Recognition of an ArsR-type helix-turn-helix protein by a helical minibinder

A tryptophan, set in a helix among leucines and arginines, was the most distinctive residue of the binding site on this target, an HTH arsR-type domain-containing protein. The binder was a 72-residue miniprotein with three helices. All structures were computed, as was every gain or loss in binding, and none was checked by experiment.

Target sequence: MDREPARVLFTALGDSTRRAIFQQLTLEGELTVGRLTDHAGISQPAVSKHLAVLRHAGLVEGRKEGRETYYHATSQGLAPLIDWLQVYGVFWRDRLDALSDVLDRMDT

Starting binder sequence: SEAEREDIRAIRDGIDAMRRLFDAAERGSDAVAPALDEVYEAKDEVRRRARTSGMPLLAEFLIDGFEFLGGQ

Computed backbone of the complex, before any changes:
Amino acid sequence: MDREPARVLFTALGDSTRRAIFQQLTLEGELTVGRLTDHAGISQPAVSKHLAVLRHAGLVEGRKEGRETYYHATSQGLAPLIDWLQVYGVFWRDRLDALSDVLDRMDT
Amino acid sequence: SEAEREDIRAIRDGIDAMRRLFDAAERGSDAVAPALDEVYEAKDEVRRRARTSGMPLLAEFLIDGFEFLGGQ
Repeated sequence: MDREPARVLFTALGDSTRRAIFQQLTLEGELTVGRLTDHAGISQPAVSKHLAVLRHAGLVEGRKEGRETYYHATSQGLAPLIDWLQVYGVFWRDRLDALSDVLDRMDT
Repeated sequence: SEAEREDIRAIRDGIDAMRRLFDAAERGSDAVAPALDEVYEAKDEVRRRARTSGMPLLAEFLIDGFEFLGGQ
């Protein structure tokens, strides 16, 4: 109630490493923490902490098989963000257009 | 000045990234995640320049837009 679902997603994706992890999962499918760590440039415990944030936001799910945990991007994880952007798009386009007009006047 | 032109360019790039994000969302497309990444990258560049910019009001207007989206 106190948090807009879209704001949760914006916060979860506010870190560049978390965005890279999420994007890798959308492109490559299911991966272990070890595979994600190969590309991350940070320690495996740090990757695991980022995955926990993404999981709590509903963007990824973990699945244990044996001693490994496999993560994948959820199919509906971005829906609240997409819905929010669709609802508020007209307001933001008008605001961006106004700023663009000011910049155009400064360029002449 | 050249510094002012670079600041204008950074702000304009941020506006364009935001437009692409809203365009991607209207289509409900897989492009939303990479478009969002472009917005956060543009926000970081605009914020970096705002400290030295001759256009702090315009930079703060765009940064406030980013923060309303819940990023910072």

That tryptophan, target W92, lay between binder F22 and F68 in the starting model. The binder's first helix laid I8, I11, I15 and M18 along a strip formed by target L96, L99 and L103, while binder R12, R19, D23 and E26 made salt bridges beside it. The second helix reached target F10, L13, G14, R19 and I82, and the third ran from target M106 to W84. Both chains had an R19 and an F22. Every mutation below was made in the binder and compared with the parent, meaning the best design up to that point.

Trial 1. With E67K, predicted binding held. Neither the glutamate nor the lysine kept up a contact with the target from this position in the third helix. Reversing a charge can matter greatly beside a charged partner, but here there seemed to be none to attract or repel. The starting design remained the parent.

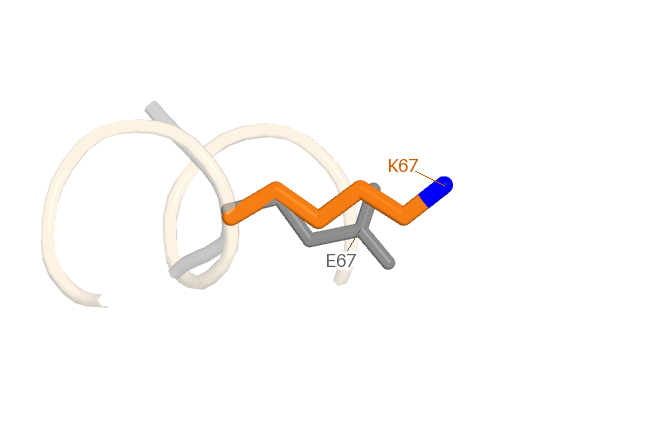
E67K, with no target residue near enough to draw; in the close-ups the old side chain is gray, the new one orange and target residues blue. Here and below, any dashes link polar atoms that lie close in one sampled model; the text goes by what most predictions agree on, which may be fewer bonds.

Trial 2. Introducing M55I left the predicted affinity essentially unchanged. The methionine, in the loop before the third helix, rested against target M106, and the isoleucine did the same. A flexible chain and a branched one apparently served this nonpolar contact equally well. The mutation was not kept.

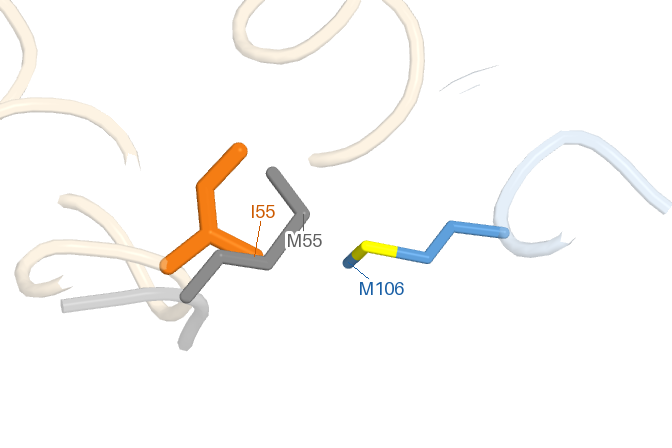
M55I beside target M106.

Trial 3. In the calculations, F68Y appeared to be neutral. The phenylalanine, in the third helix, lay against target W84 and W92, whereas the tyrosine retained only W84. Binder L62 also parted from target L99. These losses carried no evident cost, which suggested that the arrangement had room to accommodate a hydroxyl on the ring. The parent kept its phenylalanine.

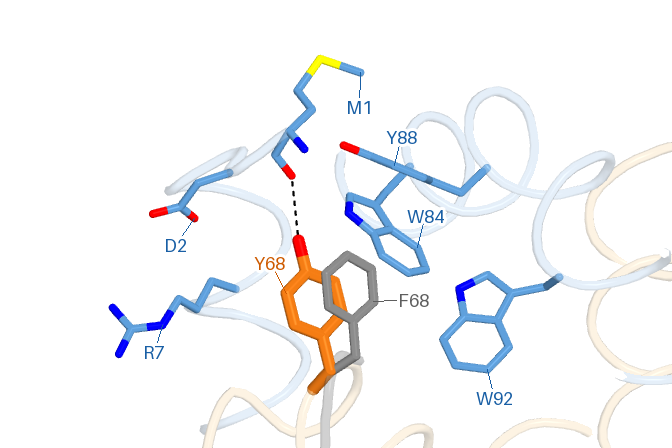
F68Y among target M1, D2, R7, W84, Y88 and W92.

Trial 4. The R19W variant looked, by prediction, like a far worse binder than the parent. Binder R19, in the first helix, had formed a salt bridge with target D97. With tryptophan there, the complex could not be modelled reliably, so no new contacts could be assigned. Removing the positive partner of an aspartate and inserting a bulky ring may both have contributed. The arginine stayed.

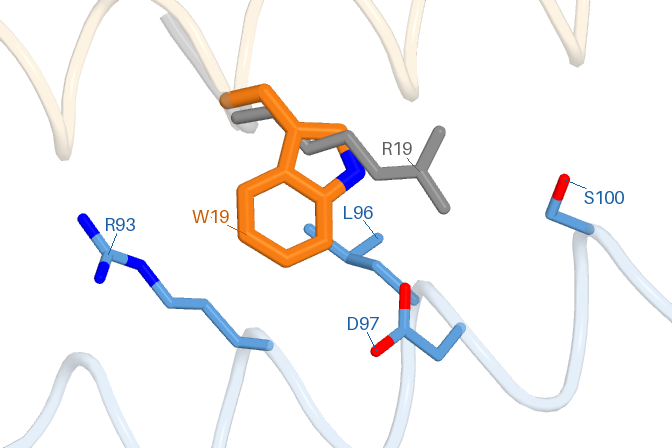
R19W with target R93, L96, D97 and S100.

Trial 5. Predicted binding improved greatly with G65M. The glycine, in the third helix, had only grazed target W92 and R95, and the methionine had no persistent target contact of its own. The differences lay elsewhere: binder D64 gained a salt bridge with target R95, binder I11 reached target L99, and binder F22 met target R93. Meanwhile binder L58 left target V102 and M106, and binder L62 left target L99. Methionine favors a helix much more than glycine does, so it may have steadied the third helix and altered how it was seated. The variant became the parent.

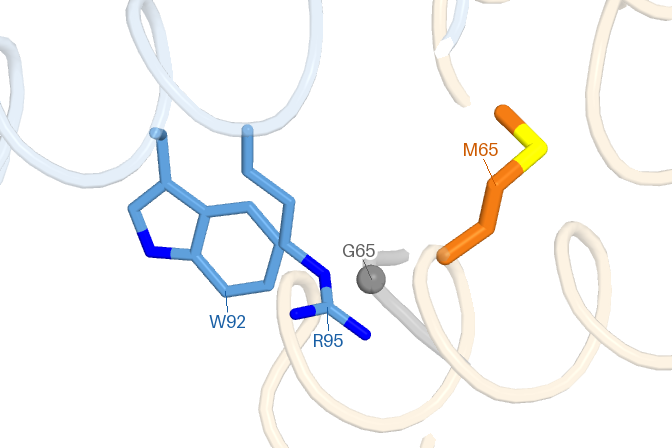
G65M near target W92 and R95.

Trial 6. Introducing L58P decreased the predicted affinity. In the new parent this leucine had no lasting contact with the target, while the proline touched target L99, L103 and M106. Other contacts appeared too, including binder M65 with target W92, but those gained with G65M disappeared, the salt bridge from binder D64 to target R95 among them. Proline lacks a backbone amide hydrogen and may have distorted the early part of the third helix, at a cost that its new contacts did not repay. The leucine was retained.

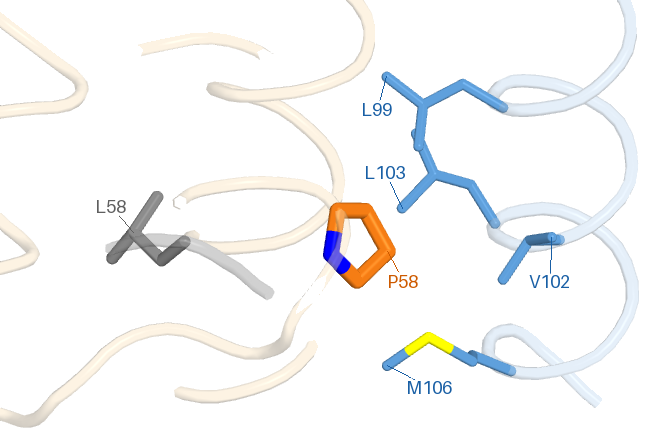
L58P with target L99, V102, L103 and M106, the old binder superimposed on the new pose.

Trial 7. S53T appeared to be neutral in the calculations. Neither residue engaged the target from this loop between the second and third helices. Threonine preserved the hydroxyl and added only a methyl group, a small change that the loop seemed to absorb. The parent was unchanged.

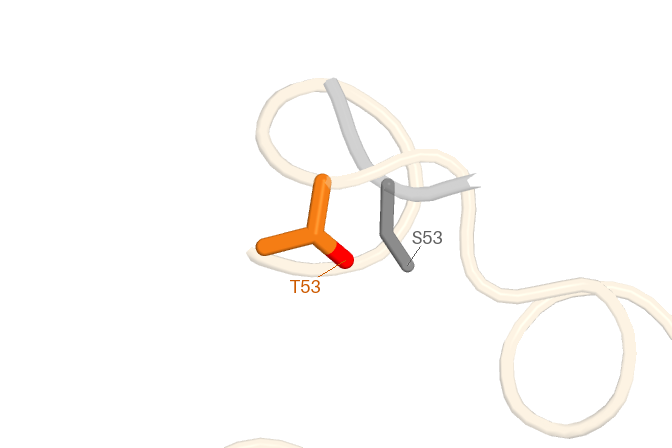
S53T, with no target residue near enough to draw.

Trial 8. The A33V variant was predicted to be a better binder than the parent. The alanine, in the second helix, had just brushed target F22, but the valine fitted against target R19, F22, Q23 and L78. Its extra methyl groups probably filled space bounded by the aromatic ring, the leucine and the aliphatic stems of the polar residues. Binder Y40 lost contact with target L13, without cancelling the gain. The new parent carried both G65M and A33V.

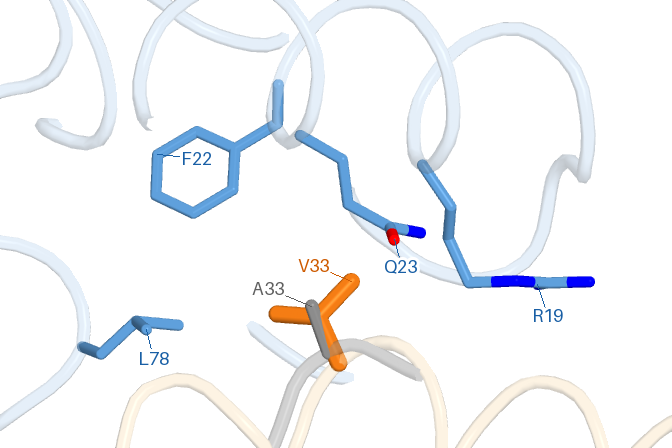
A33V against target R19, F22, Q23 and L78.

Trial 9. Binding was predicted to hold with E26D. The glutamate, near the end of the first helix, formed a salt bridge with target R93, and the aspartate preserved it. The long, flexible arginine could presumably reach a carboxylate on either length of side chain. The glutamate remained in the parent.

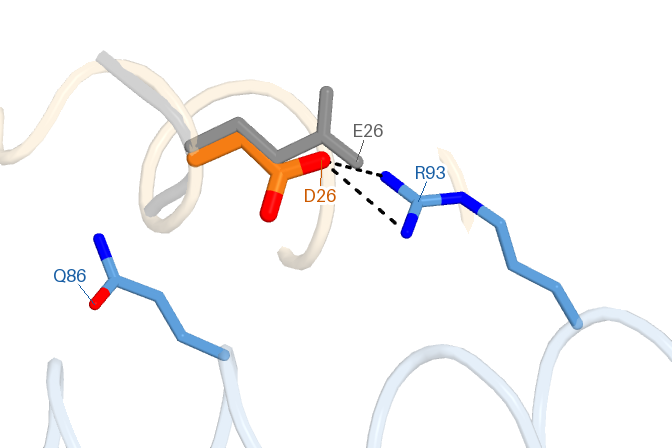
E26D near target Q86 and R93.

Trial 10. Introducing G70I lowered the computed affinity. The glycine, just beyond the third helix, had made a backbone hydrogen bond to target R7, which the isoleucine exchanged for a nonpolar contact with target F10. Binder V32 gained target L81 and binder F22 shifted its contacts, while binder I11 left target L99 and binder D64 lost its salt bridge to target R95. Glycine can adopt backbone angles that are difficult for a branched residue, and the end of the helix may have needed that freedom. The mutation was discarded.

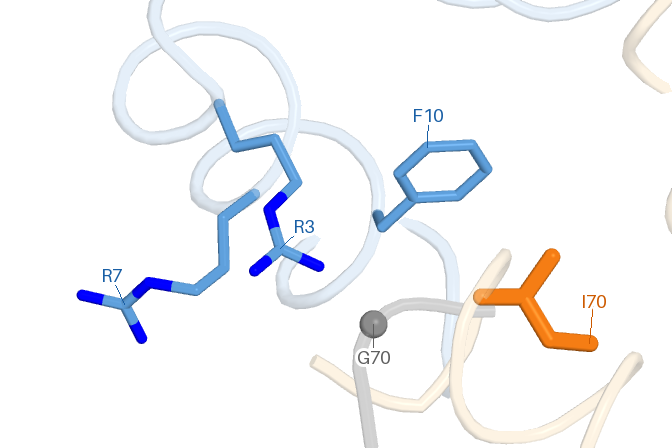
G70I with target R3, R7 and F10.

Trial 11. In the calculations, V33N appeared to compromise binding. The asparagine still touched target F22 and Q23, and even formed a hydrogen bond to Q23, but it gave up the valine's contacts with target R19 and L78. A polar amide pays a price for shedding water, which the new bond may not have covered. Together with the earlier gain over alanine, this suggested a preference for nonpolar filling at this position. The valine was kept.

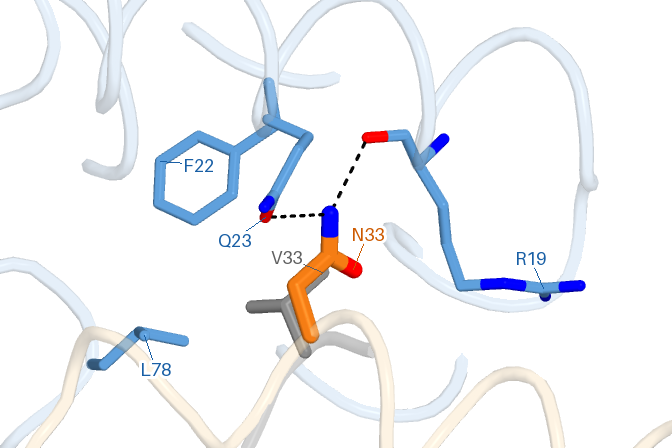
V33N with target R19, F22, Q23 and L78.

Trial 12. The F68Y variant, now made in the parent carrying M65 and V33, was predicted to be a far worse binder. Here the phenylalanine nestled among target F10, W84, L85 and W92, and its backbone formed a hydrogen bond to target R3. Tyrosine kept only W84. Binder E67 also lost its backbone bond to target R3, and binder D64 its salt bridge to target R95, although some contacts formed elsewhere. The same mutation had been neutral in trial 3, when the ring had fewer partners. The more enclosed setting probably left no room for a hydroxyl, showing how tolerance can depend on the rest of a design. The phenylalanine stayed.

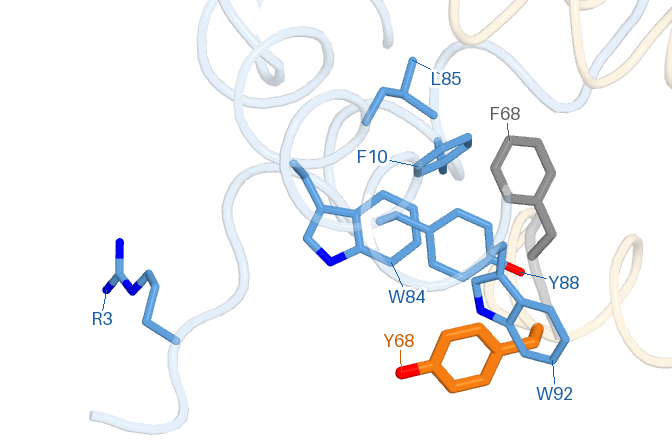
F68Y among target R3, F10, W84, L85, Y88 and W92.

Trial 13. Predicted binding worsened sharply with G54I. Neither residue made a sustained contact with the target from the loop before the third helix, so direct contacts did not explain the result. Farther away, binder I8 left target M106 and the bridge from binder D64 to target R95 broke, while binder L58 gained target L99. The loop may have relied on a conformation open to glycine, with isoleucine displacing the helices it joined. The glycine was retained.

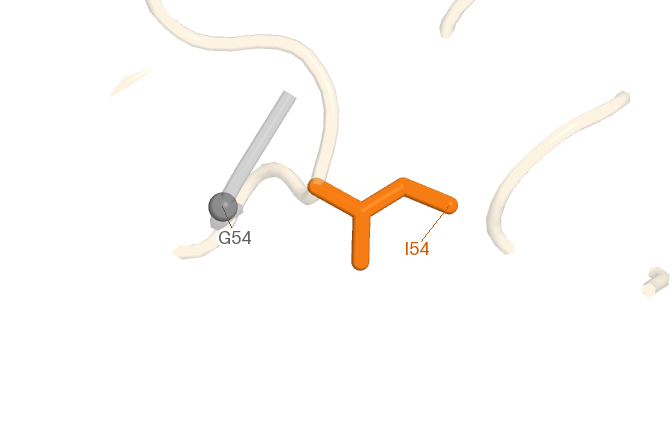
G54I, with the old binder superimposed on the new pose and no target residue near enough to draw.

Trial 14. Introducing Y40V greatly decreased the predicted affinity. From the second helix, the tyrosine had lain against target G14 and R19 and formed a hydrogen bond to the backbone of target F10. Valine scarcely reached target R19. A glycine in a target helix leaves a shallow surface that suits a flat ring, and valine had neither the length to cover it nor a hydroxyl for the bond. Binder M65 gained target W92 and L96, but the contacts that had arrived with G65M were lost. The tyrosine stayed.

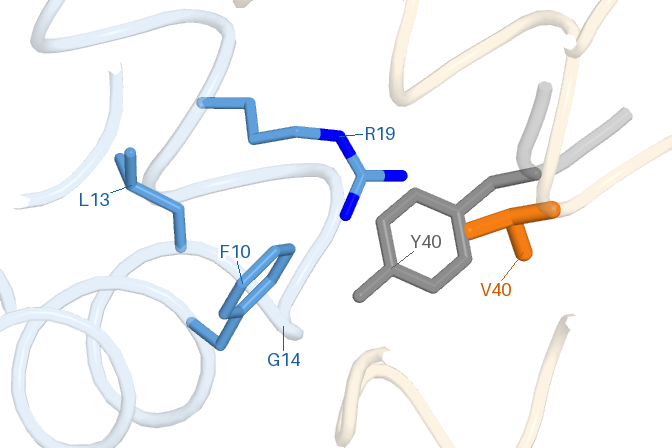
Y40V with target F10, L13, G14 and R19.

Trial 15. F68W appeared, in the calculations, to compromise binding severely. The tryptophan kept target W84 and W92 and added Y88, but lost the phenylalanine's contacts with target F10 and L85. The backbone bonds from binder residues 67 and 68 to target R3 disappeared, as did the bridge from binder D64 to target R95, although binder Q72 now bonded to target R3. Like tyrosine in this parent, the larger ring seemed unable to settle where phenylalanine had. The mutation was rejected.

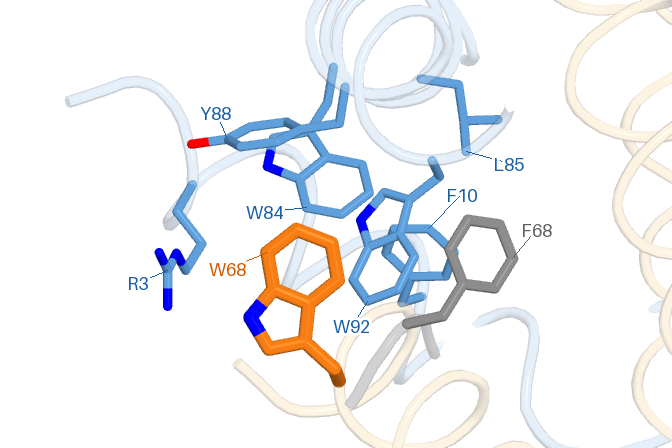
F68W among target R3, F10, W84, L85, Y88 and W92.

Trial 16. By prediction, the E67I variant looked like neither a better nor a worse binder than the parent. The glutamate had bonded to target R3 through its backbone, whereas the isoleucine leaned on target W92. Binder G70 also lost its hydrogen bond to target R7. The gain and losses may have balanced and, as with lysine in trial 1, the acidic side chain seemed dispensable. The parent was kept.

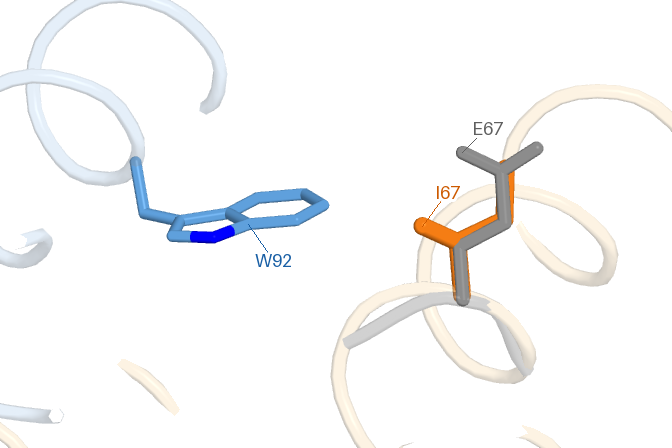
E67I beside target W92.

Trial 17. Predicted binding held with E4I. The glutamate, near the start of the first helix, only skirted target M106, and the isoleucine formed no stable contact. The bond from binder G70 to target R7 was again lost without evident cost. A nonpolar side chain presumably offered little where it had no surface to cover. The mutation was not carried forward.

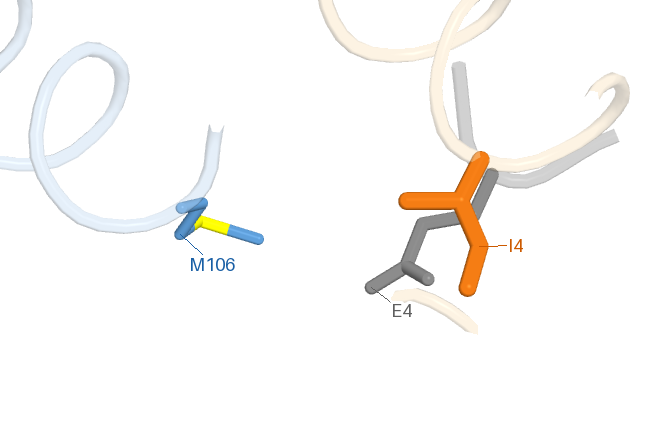
E4I near target M106.

The best design therefore differed from the start by G65M and A33V. It was predicted to bind far better, and its interface was modelled with confidence.

Final binder sequence: SEAEREDIRAIRDGIDAMRRLFDAAERGSDAVVPALDEVYEAKDEVRRRARTSGMPLLAEFLIDMFEFLGGQ

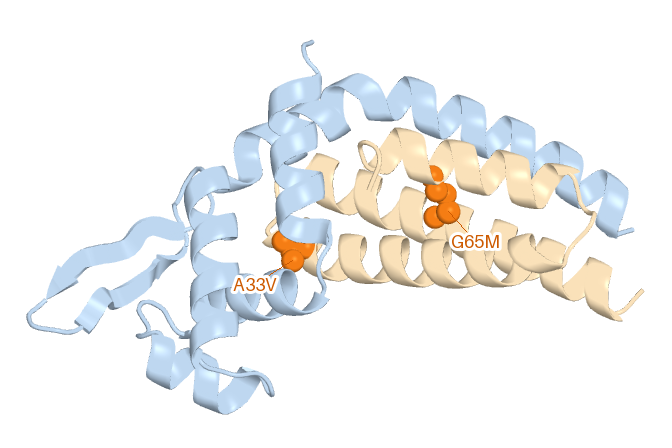
The final complex, with the target pale blue, the binder pale orange and the side chains that differ from the start shown as orange spheres.

For this target, the predictions favored nonpolar coverage bordered by complementary charges. Binder I8, I11, I15 and M18 covered the strip from target L96 to M106, and binder F22 lay against target L85 and W92, though none of these positions was varied. Among the binder positions tested, the preferences were for phenylalanine at 68, in the hollow formed by target F10, W84, L85 and W92; tyrosine at 40, over target G14; and a compact nonpolar residue such as valine at 33, against target F22 and L78. Arginine was favored at 19, facing target D97, and either acid served at 26, facing target R93.

The predictions also favored methionine over glycine at binder position 65, and glycine over isoleucine at 54 and 70, probably for reasons of backbone shape. The salt bridge from binder D64 to target R95 came with the largest predicted gain and vanished in most of the weaker variants, but its own contribution was never isolated. Binder positions 4, 53, 55 and 67 tolerated the mutations tried. The changes to avoid were proline at 58, a polar amide at 33, tryptophan at 19, a short side chain at 40 and, once the ring was closely enclosed, anything larger than phenylalanine at 68.